# Mutants of a nanobody against a cyanobacterial nucleotidyltransferase

## The site and the starting design

The target is a nucleotidyltransferase from Cyanobacteriota, possibly a single domain of it. The chosen site poses a mixed chemical problem: greasy loop and helix side chains lie beside a strand that presents polar backbone, with a tyrosine and an acidic residue close by. A binder must cover the first without neglecting the second. Nothing here was measured: the structures, and every effect on binding, are a model's predictions.

Target sequence: MAATIQKLATAFPLPYEQLVDFCESWEVTELALFGSILRDDFGPESDIDFLVTFAPNSHRSLLDLVKMEQQLENLLCRKVDLITKKSIEQSHNWIRRQAILDTAQVIYAT

Starting nanobody sequence: EVQLVESGGGVVQPGGSLRLSCVASRISIRLSAMAWYRQTPGNQRDWLATIFPGGLTLYADSVKGRFTVSRDNAKNTVYLQMNSLRPEDTALYYCRDERRGYWGQGTLVTVSS

Predicted starting complex, target first:
């Protein structure tokens, strides 16, 4: 299940303290991994996909999300896709919505 | 004062099993990523396993398939089940609250034939 994540953690230990700082600075209440990083098809060119939930009444612009992605990319030395849980819950693509919400693995919560 | 207290270490023959416990006081581990490390004399602490708040677990290659990390949030405790132990698993074992950076005092595991 998590073979690729464990390889990443072994070669580049997950910088969890810095992920906590990132989440606190952006008022993130939940951060989860999803997508190929949780599967065996994760490879050198795969993005790291994050699902993010913000505090109530936190309003994040598209520019904020891009900045957050850049910060995570610098931290993880890997391309990152950051998607809000709200946008997935509102998606009309029910197959993608179900796959993401059912498989996401929470790594930070408040 | 915040404390993480490991227990369950001891002497075991190769191929044997041990279960380590880490009990936290004065903090709740419910929302923390909790990890196990080990250290031999003269060396840095080696990461072994992490369990995240959502239940995802990660393992170092050296222990994958032999060690299992788990948590019981109601008891404020994290466990390390160690199976198929080898002499090279001999070390001082520590738990860590990765969210807050606290370390336990360690529990000694000796695997000898």
């Amino acid at each position: 299940m998590a073979a690729t994540i464990q390889k990443l953690a072994t070669a580049f230990p997950l910088p969890y303290e810095q992920l906590v700082d990132f989440c606190e600075s952006w008022e993130v209440t939940e951060l989860a991994l999803f997508g190929s990083i949780l599967r065996d098809d994760f490879g050198p060119e795969s993005d790291i996909d994050f699902l993010v939930t913000f505090a109530p009444n936190s309003h994040r612009s598209l520019l904020d999300l891009v900045k957050m992605e850049q910060q995570l990319e610098n931290l993880l030395c890997r391309k990152v896709d950051l998607i809000t849980k709200k946008s997935i819950e509102q998606s009309h693509n029910w197959i993608r919505r179900q796959a993401i919400l059912d498989t996401a693995q929470v790594i930070y919560a408040t | 004062e915040v404390q993480l207290v490991e227990s369950g270490g001891g002497v075991v023959q190769p191929g044997g099993s041990l279960r380590l416990s880490c009990v936290a006081s004065r903090i709740s581990i419910r929302l923390s990523a909790m990890a196990w490390y080990r250290q031999t004399p003269g060396n840095q602490r080696d990461w072994l396993a992490t369990i995240f708040p959502g239940g995802l677990t990660l393992y170092a290659d050296s222990v994958k398939g032999r060690f299992t990390v788990s948590r019981d949030n109601a008891k404020n405790t994290v466990y390390l089940q160690m199976n198929s132990l080898r002499p090279e698993d001999t070390a001082l074992y520590y738990c860590r609250d990765e969210r807050r950076g606290y370390w336990g005092q360690g529990t000694l595991v000796t695997v000898s034939s």

Numbering is sequential along each chain, not an antibody scheme. On the target, the site comprises the loop Phe12 to Leu14, helix residues Tyr16, Glu17, Ile37 and Leu38, and strand residues Leu33 and Gln105 to Thr110. In the starting model, the binder's Phe52 (CDR2) covered Leu14, Tyr16 and Ile107, while its Arg96 (CDR3) formed a salt bridge with Glu17. Its Arg99 (CDR3) lay against Tyr108 and hydrogen-bonded to the backbone of Ala109.

## G54R/L58F

With G54R/L58F, the binder was predicted to hold the target less firmly, so the starting design was kept. In CDR2, Gly54 had shared a backbone-to-backbone hydrogen bond with target Val106, and Leu58 had made only slight contact with Ile5 and Ala9. Arg54 instead formed a salt bridge with target Glu30 and touched Val106, while Phe58 reached Phe12 and Leu33. The complex shifted, and binder residues Leu31, Phe52 and Pro53 each lost a hydrophobic contact. The new charge pair perhaps did not repay those losses, but the two replacements cannot be separated.

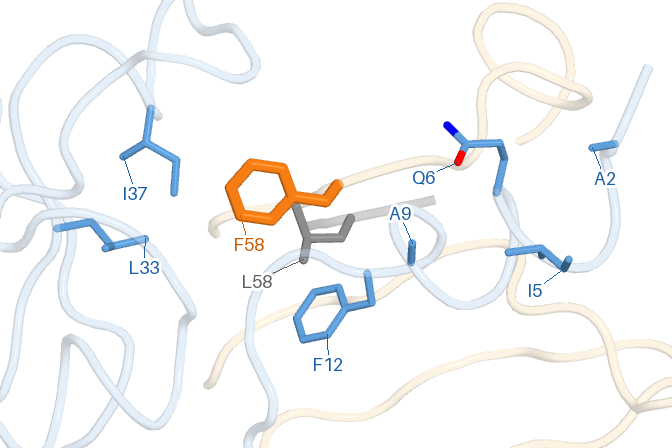
Close-up of L58F with the old side chain gray, the new one orange and target residues, including Phe12, Leu33 and Ile37, blue. Only one of the repeated predictions is pictured each time, with dashes for its possible hydrogen bonds; some don't hold up in repeat predictions, and the text doesn't count them.

## F52L/Y59H/G101L

The binder with F52L/Y59H/G101L should, by prediction, bind the target far less avidly than the best design so far, which was still the starting one. Phe52 had filled the space between target Leu14, Tyr16 and Ile107. Tyr59, also in CDR2, had only brushed Thr10, and Gly101 in CDR3 had no steady contact. The model could not place this mutant reliably, so its new contacts are unknown. Loss of the aromatic ring at 52 is a plausible cause, though not an isolated one.

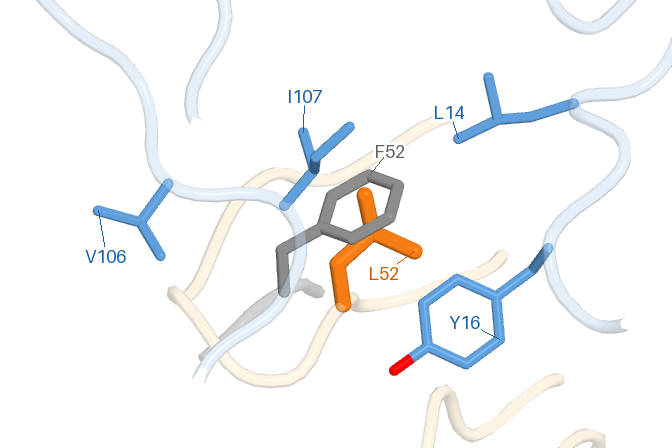
Close-up of F52L, with target residues Leu14, Tyr16, Val106 and Ile107.

## P53I/Y59I

P53I/Y59I in the binder, when compared with the best design so far, produces tighter binding in the model, and both replacements were carried forward. Pro53 in CDR2 had touched only Ile107 of the target. Ile53 lay along Val106, Ile107, Tyr108 and Ala109, and the backbone of Ile59 hydrogen-bonded to Gln6, which its side chain also contacted. Binder Leu56 gained Ile5. A larger hydrophobic side chain at 53 suits this strand, which may explain part of the gain; the share due to Ile59 is unknown.

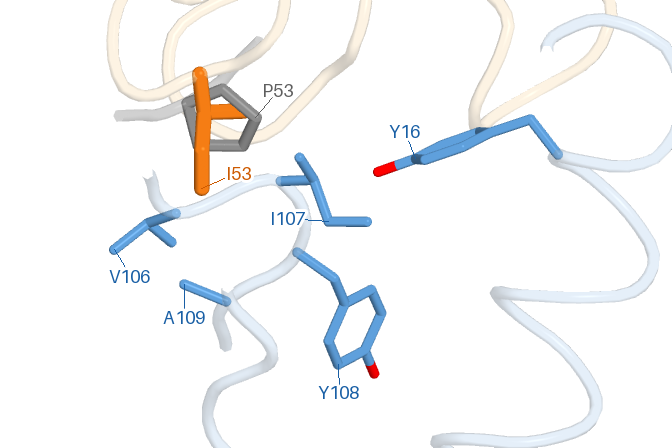
Close-up of P53I, with target residues Tyr16, Val106, Ile107, Tyr108 and Ala109.

## L31K

Flag on L31K: a predicted no-op for affinity, and the best design so far stayed unchanged. Leu31 in CDR1 had rested on target Ala109 and Thr110. Lys31 kept Thr110 and hydrogen-bonded to its backbone, but gave up Ala109, while binder Trp47 lost Ala9. The polar gain and the hydrophobic losses may roughly have cancelled.

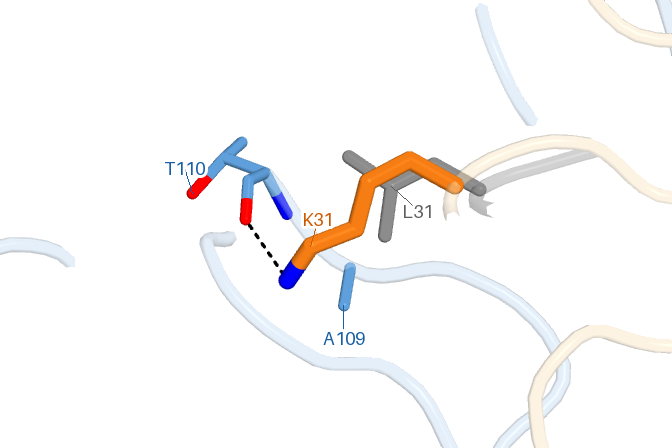
Close-up of L31K, with target residues Ala109 and Thr110.

## L58I

The predicted affinity of the L58I variant, set against the best design so far, comes out even, and Leu58 was retained. By this stage Leu58 was touching target Ala9; Ile58 had no steady contact. The two side chains are similar in size and equally greasy, and the lost contact was probably worth little.

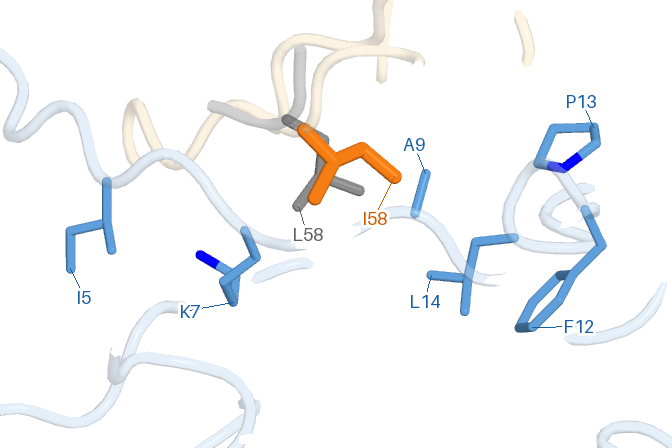
Close-up of L58I, with target residues including Ile5, Ala9, Phe12 and Leu14.

## F52L/G101K

The likely effect of F52L/G101K, according to the model, is that binding gets much weaker, and neither replacement was kept. Leu52 still touched target Tyr16 and Ile107, as Phe52 had. Lys101, replacing a glycine that had barely met Glu17, formed salt bridges with Glu17 and Asp21. The complex shifted, however, and binder residues Trp47, Leu56 and Lys64 lost contacts with Ala9, Ile5 and Gln6. These modest losses do not fully explain so large a drop, and the blame cannot be divided between the two positions.

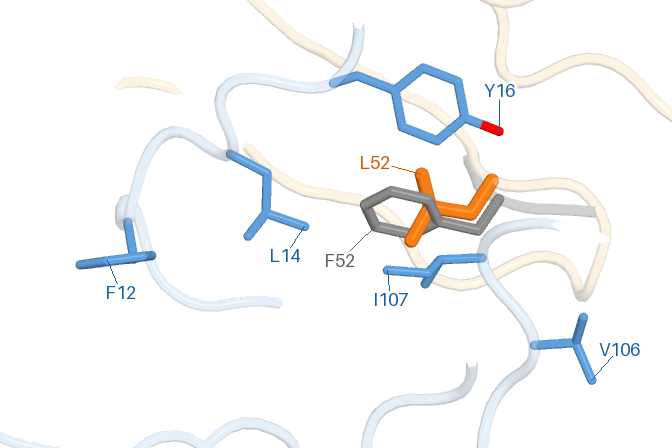
Close-up of F52L, with target residues including Leu14, Tyr16, Val106 and Ile107.

## L58F

With L58F alone, the binder was predicted to hold the target more firmly, and Phe58 joined the best design so far. Leu58 had touched Ala9; Phe58 turned to target Leu14 and Ile37, while binder Lys64 lost Gln6. A larger, aromatic side chain probably covers this greasy patch better. The same replacement had appeared earlier beside G54R, so that earlier result need not count against Phe58.

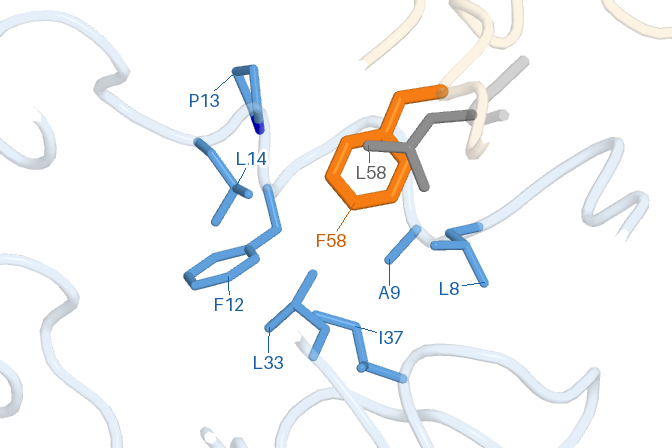
Close-up of L58F, with target residues including Ala9, Leu14, Leu33 and Ile37.

## A33G/R99E

The binder with A33G/R99E should, by prediction, bind the target far less avidly than the best design so far, which was kept. Ala33 in CDR1 had touched target Tyr16. Arg99 had lain on Tyr108 and hydrogen-bonded to the backbone of Ala109. No reliable placement emerged for the mutant. The reversed charge at 99, in a loop close to target Glu17, may have been unfavorable, but Gly33 also removed a side chain.

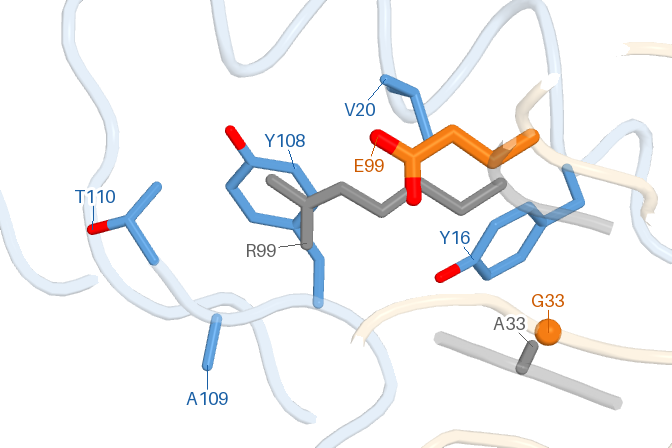
Close-up of R99E and A33G, with target residues including Tyr16, Tyr108 and Ala109.

## F52V/G54T/E98L

F52V/G54T/E98L in the binder, when compared with the best design so far, produces far looser binding in the model, and all three were dropped. Phe52 had covered target Leu14, Tyr16 and Ile107, Gly54 had held the backbone of Val106, and Glu98 in CDR3 had lain against Tyr16. The mutant's pose was too uncertain to read. Valine is smaller than phenylalanine and lacks its ring, a likely handicap at 52, though any of the three could have contributed.

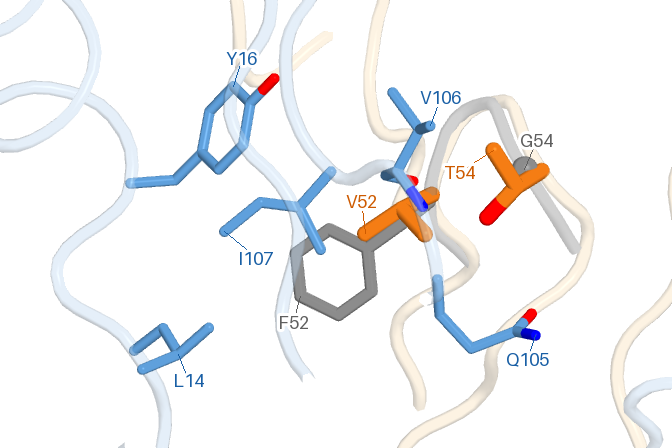
Close-up of F52V and G54T, the variant laid onto the earlier design's pose, with target residues including Leu14, Tyr16, Val106 and Ile107.

## I53L

Flag on I53L: another predicted no-op for affinity, with Ile53 kept. Leu53 still lay against target Ile107, Tyr108 and Ala109, losing only Val106. Both side chains are hydrophobic and of equal size, which probably explains the small difference.

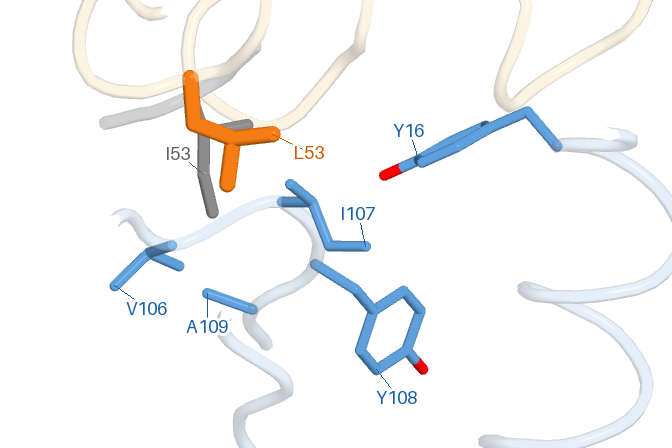
Close-up of I53L, with target residues Tyr16, Val106, Ile107, Tyr108 and Ala109.

## I53A/R96K

The predicted affinity of the I53A/R96K variant, set against the best design so far, comes out far behind, and both positions stayed as they were. Ile53 had spanned four strand residues, Val106 to Ala109, and Arg96 had paired with target Glu17. The model settled on no dependable pose. Alanine is much smaller and would probably cover less of the strand. Lysine keeps the positive charge at 96, so Ala53 is the likelier cause, but this is unproven.

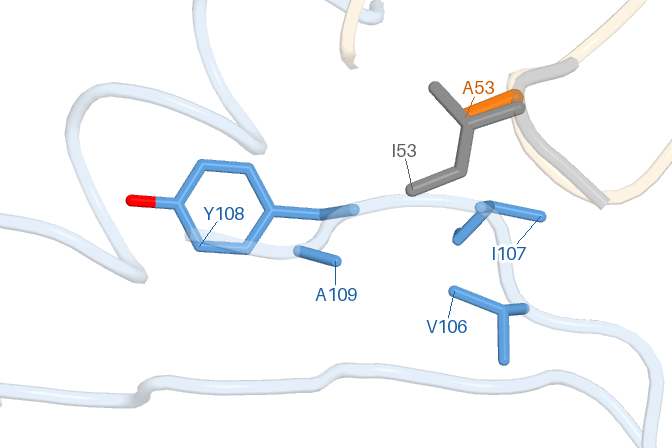
Close-up of I53A, with target residues Val106, Ile107, Tyr108 and Ala109.

## F52H/G55Y/R96E

The likely effect of F52H/G55Y/R96E, as modelled, is that binding gets much weaker, so the best design so far was unchanged. Phe52 had its usual hydrophobic contacts, Gly55 in CDR2 had no steady one, and Arg96 had its salt bridge with target Glu17. The mutant could not be positioned with confidence. Glu96 would place negative charge near Glu17, and histidine is more polar than phenylalanine; either could have hurt, as could the bulk of Tyr55.

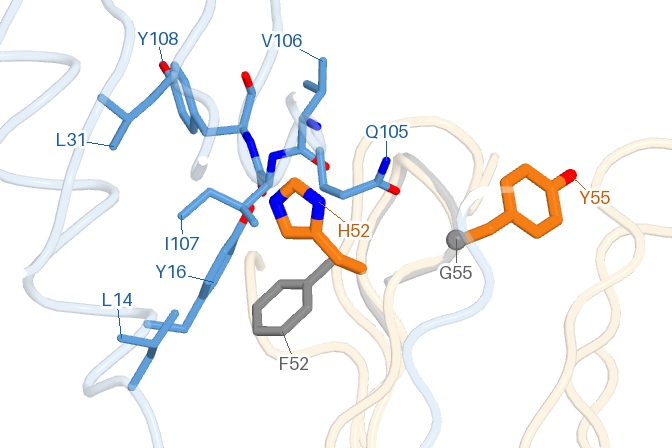
Close-up of F52H and G55Y, the variant laid onto the earlier design's pose, with target residues including Leu14, Tyr16, Val106 and Ile107.

## L31K/F52Y/R96K

With L31K/F52Y/R96K, the binder was predicted to hold the target more firmly, and all three replacements were carried forward. Lys31 hydrogen-bonded to the backbone of target Thr110 in place of Leu31's hydrophobic contacts. Tyr52 kept Tyr16 and Ile107 but lost Leu14. Lys96 made no steady contact, so the salt bridge with Glu17 was gone. The complex shifted, and Phe58 exchanged Leu14 for Leu33. Tyrosine preserves the aromatic ring at 52, which may have helped, but the gain belongs to the set.

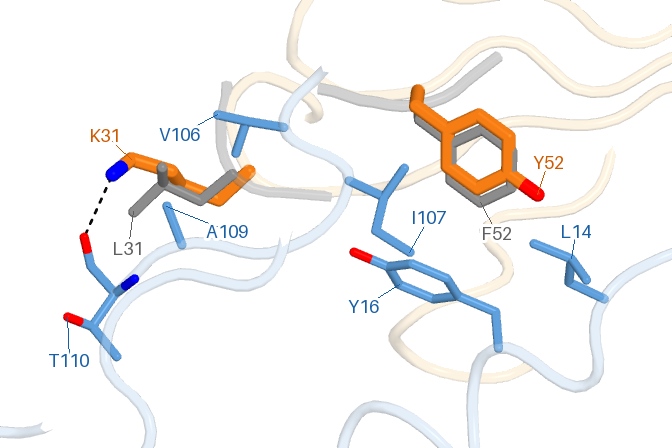
Close-up of F52Y and L31K, with target residues including Leu14, Tyr16, Ile107 and Thr110.

## R99D

The binder with R99D should, by prediction, bind the target far less avidly than the best design so far, which kept Arg99. That arginine had touched target Tyr16 and Tyr108 and hydrogen-bonded to the backbone of Ala109. Asp99 left the model without a trustworthy pose. As the only replacement, it accounts for the drop itself; negative charge near target Glu17 is a plausible reason.

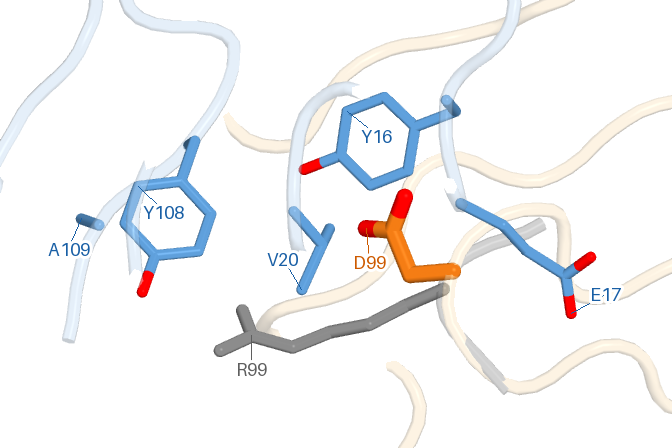
Close-up of R99D, the variant laid onto the earlier design's pose, with target residues including Tyr16, Glu17, Tyr108 and Ala109.

## K31L/Y52F

K31L/Y52F in the binder, when compared with the best design so far, produces looser binding in the model, so Lys31 and Tyr52 stayed. Leu31 regained target Ala109 and Thr110, and Phe52 regained Leu14. Yet the complex shifted, with binder Trp47 losing Phe12 and Arg99 losing Tyr16. Lysine and tyrosine add polar groups that the reverted side chains lack, which may matter here, although the pair was not split.

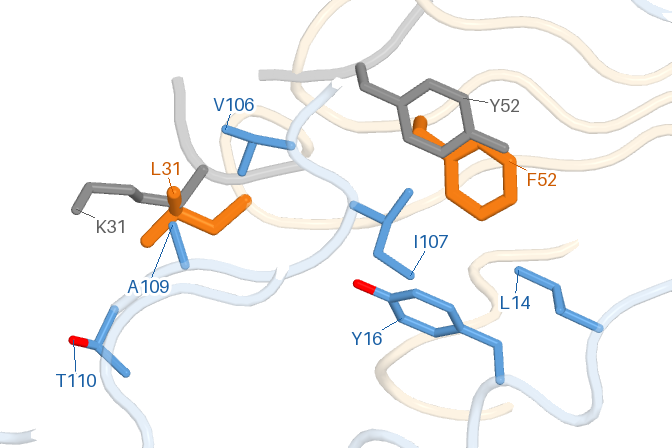
Close-up of Y52F and K31L, with target residues including Leu14, Tyr16, Ile107 and Thr110.

## G54K/R99G

Flag on G54K/R99G: a predicted affinity gain, and both replacements were carried forward. Gly54 had by now only grazed target Gln105 and Val106, whereas Lys54 lay against Val106. Gly99 gave up Arg99's contacts with Tyr16 and Tyr108 and its hydrogen bond to Ala109, keeping slight contact with Tyr16 and Glu17. Neighboring Glu98 gained a backbone-to-backbone hydrogen bond with Glu17. The small glycine may have let the loop settle closer, but the two replacements were not tested apart.

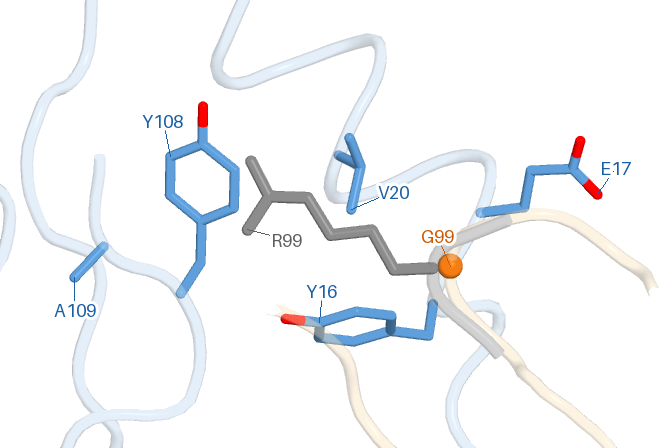
Close-up of R99G, with target residues including Tyr16, Glu17, Tyr108 and Ala109.

## S32M/E98Y

The predicted affinity of the S32M/E98Y variant, set against the best design so far, comes out far behind, and neither replacement was kept. Ser32 in CDR1 had just grazed target Tyr16, while Glu98 had lain against Tyr16 and held Glu17 through its backbone. The model gave no dependable pose. Both new side chains are bulkier than the old ones and may have crowded the site, but their effects cannot be separated.

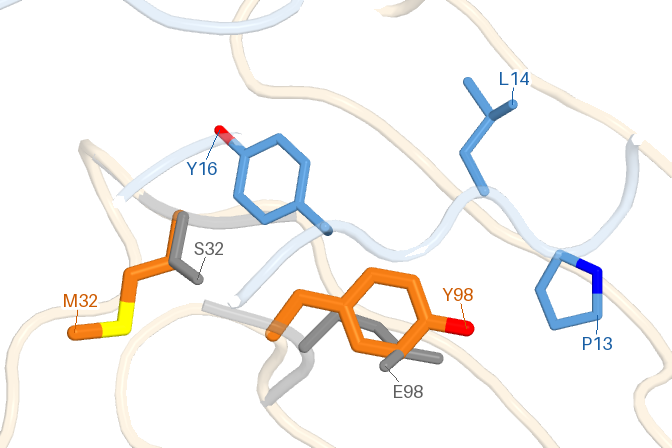
Close-up of E98Y and S32M, the variant laid onto the earlier design's pose, with target residues Pro13, Leu14 and Tyr16.

## The overall best design

The best design overall was the G54K/R99G mutant. Relative to the start it carries L31K/F52Y/P53I/G54K/L58F/Y59I/R96K/R99G, and it is predicted to bind far more strongly.

Final nanobody sequence: EVQLVESGGGVVQPGGSLRLSCVASRISIRKSAMAWYRQTPGNQRDWLATIYIKGLTFIADSVKGRFTVSRDNAKNTVYLQMNSLRPEDTALYYCKDEGRGYWGQGTLVTVSS

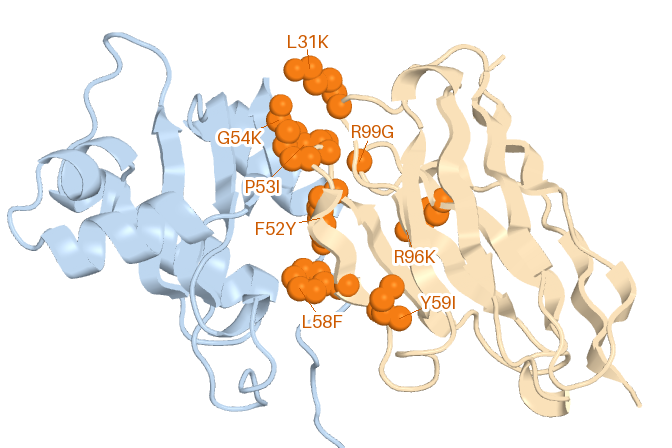
The whole final complex, with the target pale blue, the binder pale orange and the side chains that differ from the start shown as orange spheres.

## What this target wants from a binder

The predictions favor a CDR2 that carries most of the interface. Position 52 wants an aromatic side chain, phenylalanine or preferably tyrosine, against target Tyr16 and Ile107; leucine, valine and histidine all came with large predicted losses, though always in company. Position 53 wants a mid-sized hydrophobic residue along Val106 to Ala109. Isoleucine and leucine were equivalent, while alanine, tested with R96K, fared far worse. Position 58 favors phenylalanine against Phe12, Leu33 and Ile37, with leucine and isoleucine interchangeable but weaker.

Around this core the evidence is softer. Lysine at 31 can hydrogen-bond to the backbone of Thr110, but was neutral alone. Lysine at 54 was favorable beside R99G, whereas arginine and threonine there belonged to losing sets. At 59, isoleucine shared in a gain.

In CDR3, the salt bridge from Arg96 to Glu17 proved dispensable in one combination, but glutamate at 96 appeared only in a much weaker one. Position 99 should not be acidic: aspartate alone was enough for a large predicted loss, while glycine was accepted beside G54K. Glu98 is best left in place, since both sets that replaced it fared far worse. Added bulk at 32, 55 or 101 is also a poor bet, though none of those positions was tested alone.